Researcher: The target is a DUF3168 domain-containing protein from Bifidobacterium: MPSTIDPVSLIVSWLTEHPVDRMSVSTTVPADRDPPFTTVRRTGGQLGLLHDTPLLTVRVWHVSEAEAMEAGRRTLDVLRRMSVEHPAVHSLDVLSLYTDRDPDTGRWYAELNLQVGLAPTLPELY

The starting nanobody, numbered sequentially along its chain, is: EVQLVESGGGVVQPGGSLRLSCVASRILLGYTSTAWYRQTPGNQRDWLATIFTSGSTNYADSVKGRFTVSRDNAKNTVYLQMNSLRPEDTALYYCRDLFKDYWGQGTLVTVSS

Modeller: Every structure and binding effect discussed here is computed, not measured.

Researcher: Suppose someone swaps Asn58His into the binder's CDR2, where the starting model is too uncertain to assign contacts. Is that a predicted upgrade for binding?

Modeller: No, a predicted downgrade. The variant has no reliable placement on the target either, so contacts cannot explain the decline. The starting design remains the incumbent.

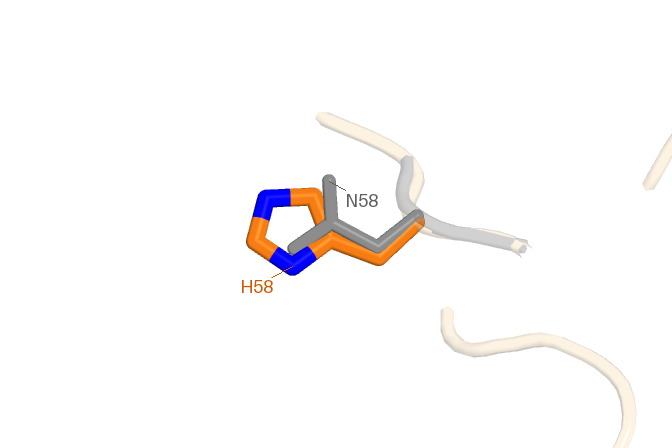
Asn58His is shown with the old side chain gray and the new one orange; target residues, blue when drawn, are too distant to appear. In every panel, a dashed line is a polar contact in that particular model; some don't hold up in repeat predictions, and the text doesn't count them.

Researcher: Thr50 in CDR2 and Phe99 in CDR3 also lack assignable contacts. Does a variant with Thr50Asp and Phe99Ala outperform the incumbent in modelled binding?

Modeller: It is predicted to underperform, so both substitutions are dropped. Its placement is still uncertain, and their effects cannot be separated.

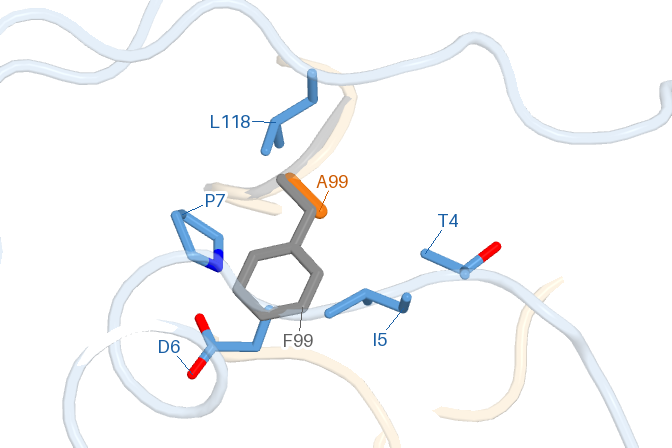
Phe99Ala is shown in the variant's pose with target Thr4, Ile5, Asp6, Pro7 and Leu118.

Researcher: Are Tyr31Leu in CDR1 and Ser54Ala in CDR2, where the old contacts are equally unclear, together predicted to strengthen or weaken binding?

Modeller: They are predicted to strengthen it, and this variant becomes the incumbent. The binder now has a definite placement, in which Ala54 grazes target Asp34 and Leu31 makes no lasting contact. Such sparse contacts do not explain the gain, and neither substitution can be credited alone.

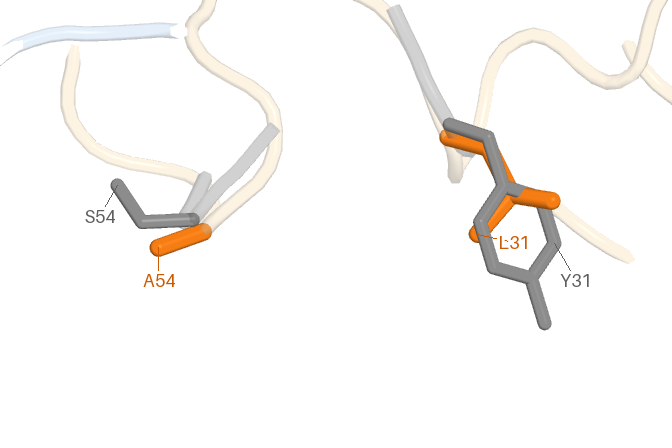
Tyr31Leu and Ser54Ala are shown, with no target residue near enough to draw.

Researcher: Binder Ser56 just brushes target Val63, while Thr57 has no consistent partner. Before I put Ser56Thr and Thr57Ile on the order sheet, does this CDR2 pair hurt predicted binding?

Modeller: No, it is predicted to help, and both are carried forward. Thr56 now rests against Val63, while Ile57 finds no steady contact. Threonine's extra methyl group plausibly suits the nonpolar valine, though an indirect contribution from Ile57 remains possible.

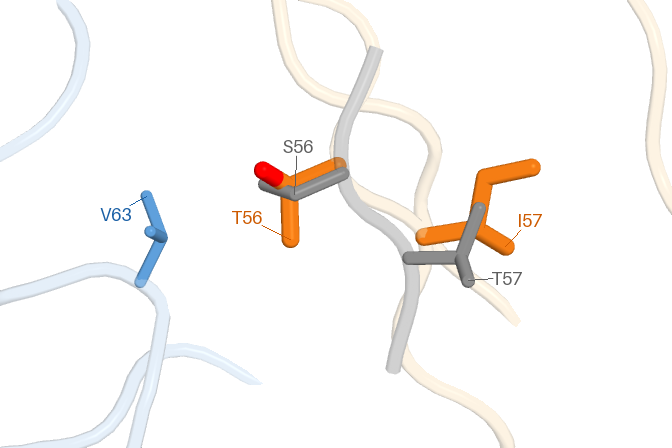
Ser56Thr and Thr57Ile are shown with target Val63.

Researcher: In CDR1, Ser33 hydrogen-bonds to target Asp34, and binder Phe99 lies against target Asp32, Arg33 and Asp34. If we introduce Ser33Phe and Phe99Leu, should we expect improvement?

Modeller: No, expect a steep decline, with the binder no longer reliably placed. Phenylalanine at 33 cannot supply serine's hydrogen bond, and leucine at 99 lacks the flat ring that lies along the target loop. Either change could be responsible.

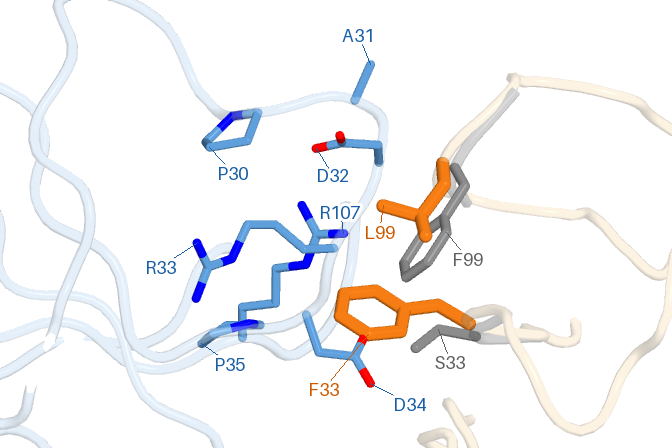
Ser33Phe and Phe99Leu are overlaid on the earlier pose, with target Pro30 through Pro35 and Arg107.

Researcher: Leu98 in CDR3 leans on target Thr105. Imagine a binder differing from the incumbent only by Leu98Phe. How does its affinity compare?

Modeller: Its predicted affinity is lower, so leucine stays. Phe98 still meets Thr105, and binder Trp47 gains a contact with target Pro103. The contacts therefore do not explain the loss, although the larger, more rigid ring may fit less comfortably.

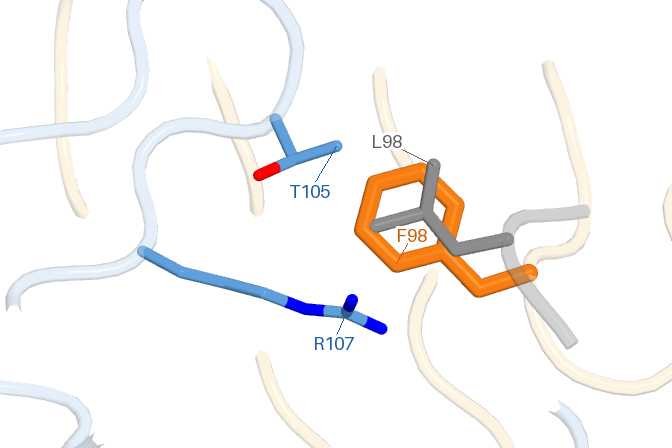
Leu98Phe is shown with target Thr105 and Arg107.

Researcher: Arg96 in CDR3 forms a salt bridge with target Asp104, and binder Phe99 covers the target's Asp32 to Asp34 stretch. Would swapping in Arg96Gln and Phe99Ser be an upgrade?

Modeller: No, a large predicted downgrade, leaving no trustworthy arrangement of the complex. Glutamine lacks the positive charge that pairs with aspartate, and serine offers little packing surface. Both losses are plausible causes, but this variant cannot apportion them.

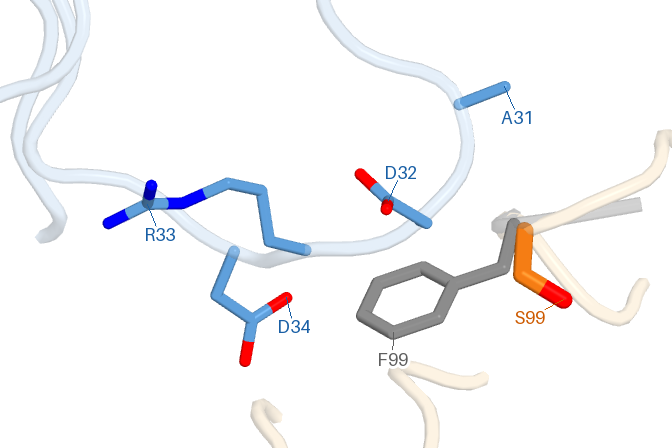
Phe99Ser is overlaid on the earlier pose, with target Ala31 through Asp34.

Researcher: Binder Asn58 hydrogen-bonds to the backbone of target Val63 and Gly106, while Arg96 pairs with target Asp104. Is it correct that Asn58Ala with Arg96Asn outperforms the incumbent?

Modeller: Incorrect; it is predicted to underperform by a wide margin, and its contacts become uncertain. Alanine has no amide for those backbone bonds, and asparagine is short and neutral compared with arginine. Losing either polar anchor might account for the result.

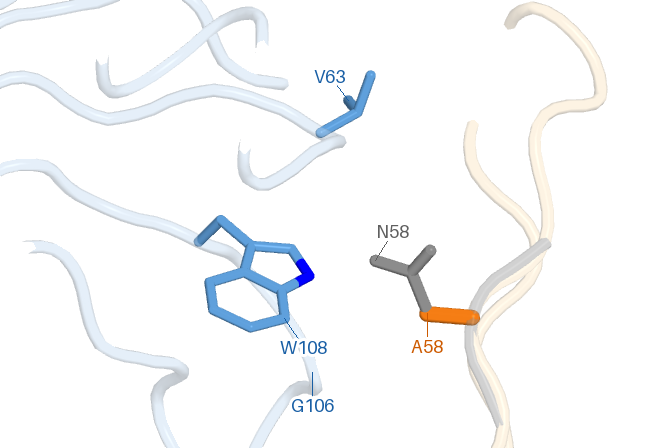
Asn58Ala is overlaid on the earlier pose, with target Val63, Gly106 and Trp108.

Researcher: Binder Thr50 hydrogen-bonds to the backbone of target Thr105, and Phe99 sits along the target's Asp32 to Asp34 loop. Do Thr50Val and Phe99Asp together strengthen or weaken predicted binding?

Modeller: They are predicted to weaken it greatly, and the model loses its clear placement. Valine keeps threonine's shape without its hydroxyl, while aspartate would put a negative charge near two target aspartates. Repulsion is a reasonable inference, though it is not isolated here.

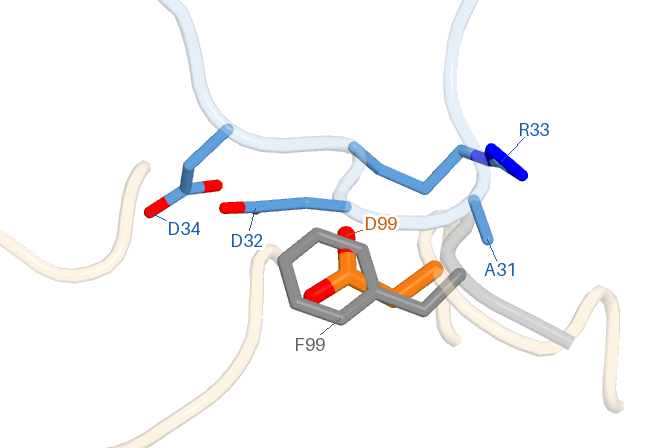
Phe99Asp is shown with target Ala31, Asp32, Arg33 and Asp34.

Researcher: Phe52 in CDR2 nestles among target Asp34, Val63 and Arg107. Before I order Phe52Leu, does it hurt binding?

Modeller: Yes, predicted binding suffers badly, and no dependable pose remains. As this is a single substitution, the loss belongs to position 52. Leucine is also hydrophobic, which suggests that the site needs the breadth of an aromatic ring to bridge these separate stretches of the target.

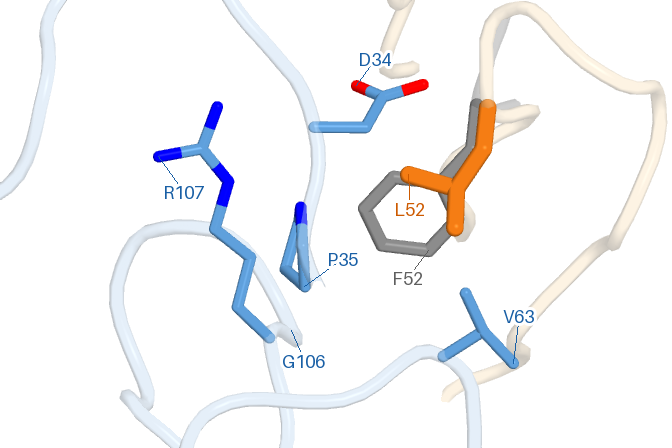
Phe52Leu is shown with target Asp34, Pro35, Val63, Gly106 and Arg107.

Researcher: Thr53 in CDR2 makes both backbone and side-chain hydrogen bonds to target Asp34. If we introduce Thr53Ser, should the binder improve?

Modeller: No, expect a decline. Ser53 keeps both kinds of bond, so the contacts offer no direct explanation. Threonine's methyl group may help hold the hydroxyl or the loop in a useful orientation.

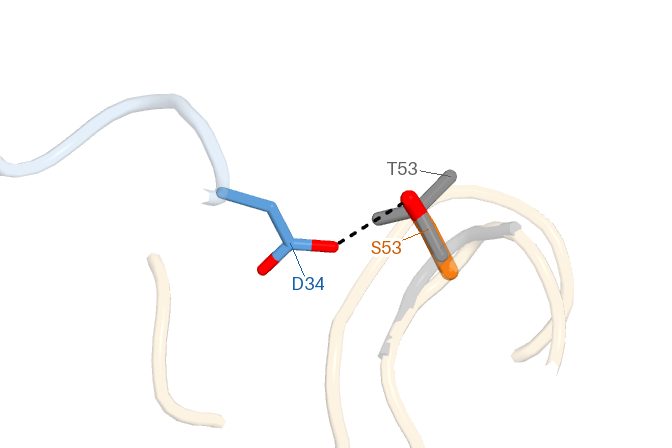
Thr53Ser is shown with target Asp34.

Researcher: Besides those bonds from Thr53 to Asp34, CDR2 has a backbone hydrogen bond from Tyr59 to target Arg101. Imagine changing only Thr53Ala and Tyr59Asn. How does affinity compare with the incumbent's?

Modeller: Computed affinity is much lower. Both backbone bonds survive, but Ala53 loses the side-chain bond to Asp34. Together with the serine result, this suggests that threonine's hydroxyl and methyl both matter, though removing the Tyr59 ring may contribute too.

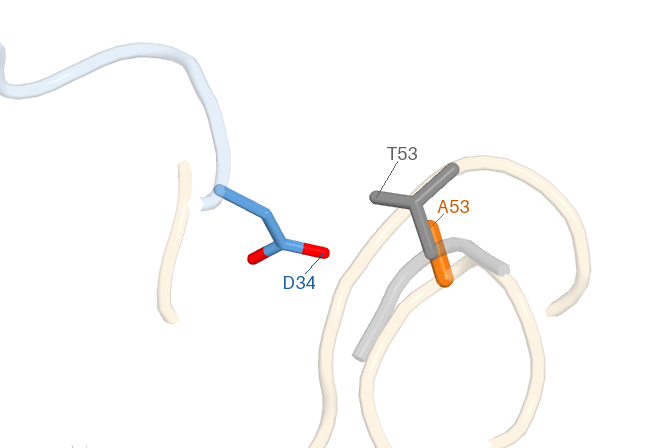
Thr53Ala is shown with target Asp34.

Researcher: Leu28 in CDR1 has no persistent contact with the target. Suppose someone swaps in Leu28Asp. Is that an upgrade for binding?

Modeller: Yes, a predicted upgrade, and this variant becomes the incumbent. Asp28 has no steady target partner either, so the contacts leave the gain unexplained. A charged side chain might suit a solvent-facing position or alter the loop's preferred shape, but that is conjecture.

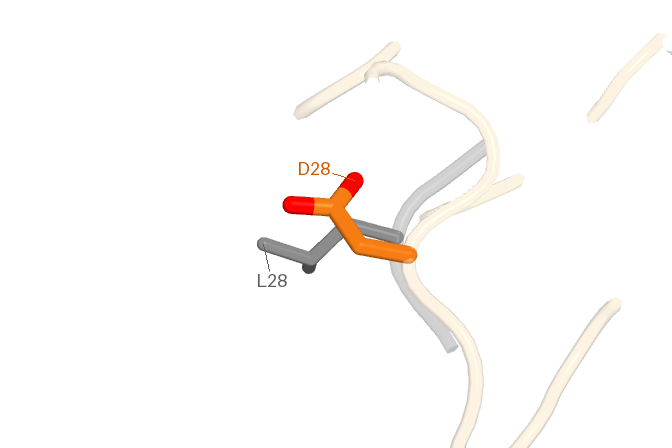
Leu28Asp is shown, with no target residue near enough to draw.

Researcher: Binder Thr50 still bonds to the backbone of target Thr105. Is it correct to say that the Thr50Leu variant outperforms the incumbent?

Modeller: Incorrect; predicted performance is on par, so threonine stays. Leu50 gives up the hydrogen bond and lies against target Arg107, while binder Phe52 gains contact with target Pro35. The new packing may offset the lost bond, implying that a hydroxyl is not essential here.

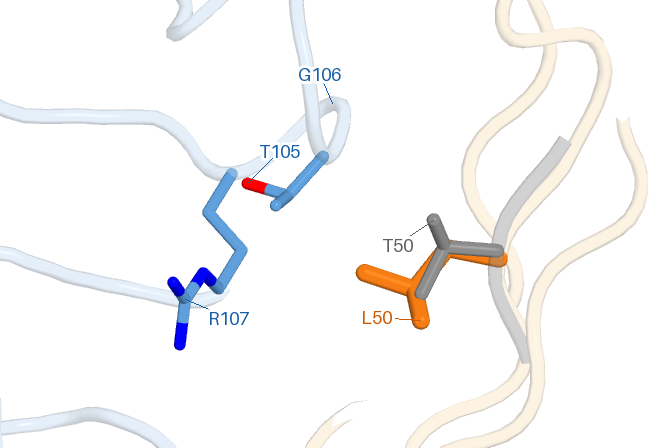
Thr50Leu is shown with target Thr105, Gly106 and Arg107.

Researcher: Binder Phe52 touches target Asp34, Val63 and Arg107, and binder Leu98 touches target Thr105. Is Phe52Asn with Leu98Phe predicted to strengthen or weaken binding?

Modeller: It is predicted to weaken it sharply, with no reliable placement. Leu98Phe is already unfavorable alone in an earlier incumbent. The larger loss here suggests that small, polar asparagine also fails to replace the ring at 52, consistent with Phe52Leu.

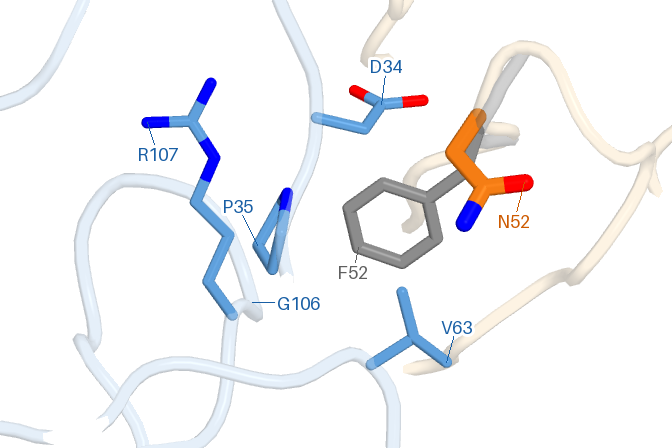
Phe52Asn is overlaid on the earlier pose, with target Asp34, Pro35, Val63, Gly106 and Arg107.

Researcher: Binder Thr56 rests on target Val63, and binder Arg96 has its salt bridge to target Asp104. Should we expect improvement from Thr56Pro with Arg96Trp?

Modeller: No, expect a large decline, with the complex too uncertain to assign contacts. Proline could distort CDR2, and tryptophan brings bulk without charge. Every variant replacing Arg96 fares far worse, which points to the salt bridge, but each carries a second substitution.

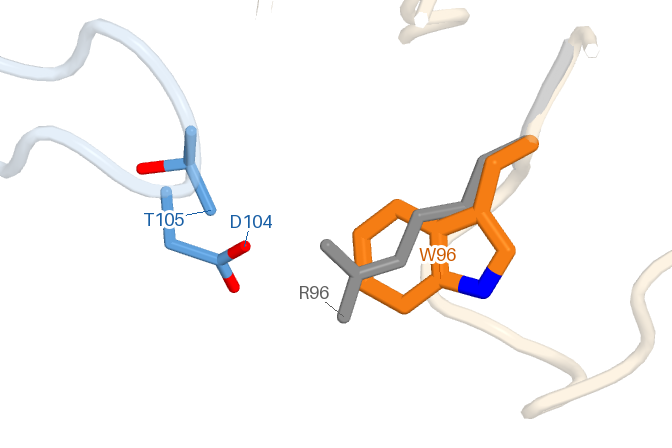
Arg96Trp is overlaid on the earlier pose, with target Asp104 and Thr105.

Researcher: Which design comes out best overall?

Modeller: The one carrying Leu28Asp, Tyr31Leu, Ser54Ala, Ser56Thr and Thr57Ile. It has a confidently modelled interface and is predicted to bind far better than the start: EVQLVESGGGVVQPGGSLRLSCVASRIDLGLTSTAWYRQTPGNQRDWLATIFTAGTINYADSVKGRFTVSRDNAKNTVYLQMNSLRPEDTALYYCRDLFKDYWGQGTLVTVSS

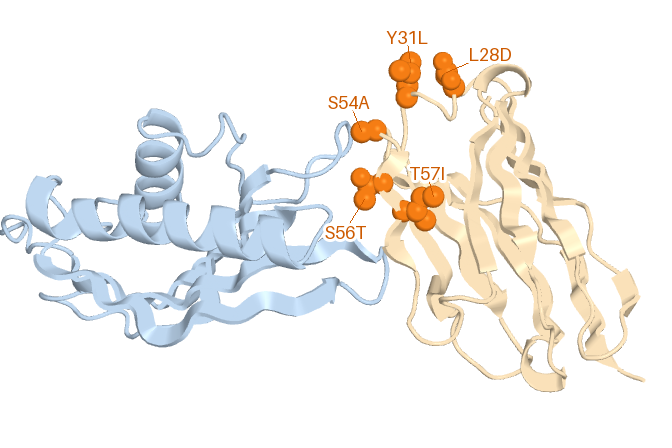
The final complex shows the target in pale blue and the binder in pale orange, with side chains that differ from the start as orange spheres.

Researcher: What does this target want from a binder?

Modeller: The predictions favor a grip on the target loops around Asp34 and Asp104, along with Val63. Around Asp34, they favor hydrogen bonds from binder Ser33 and Thr53 and aromatic rings at 52 and 99. At target Val63, they favor packing from binder Thr56 and an amide at Asn58, which also reaches the backbone of target Gly106.

Around Asp104, they favor a positive charge at binder 96 and leucine over phenylalanine at 98. Framework Tyr37 and Trp47 and the backbone of Tyr59 also hold this part of the target, while binder position 50 accepts threonine or leucine. Away from direct contact, aspartate is preferred to leucine at 28.

The clearest predicted changes to avoid are shrinking Phe52, trimming Thr53 and enlarging Leu98, each seen in a single substitution. Replacing Ser33, Asn58, Arg96 or Phe99 also looks risky, though that evidence comes mostly from paired substitutions.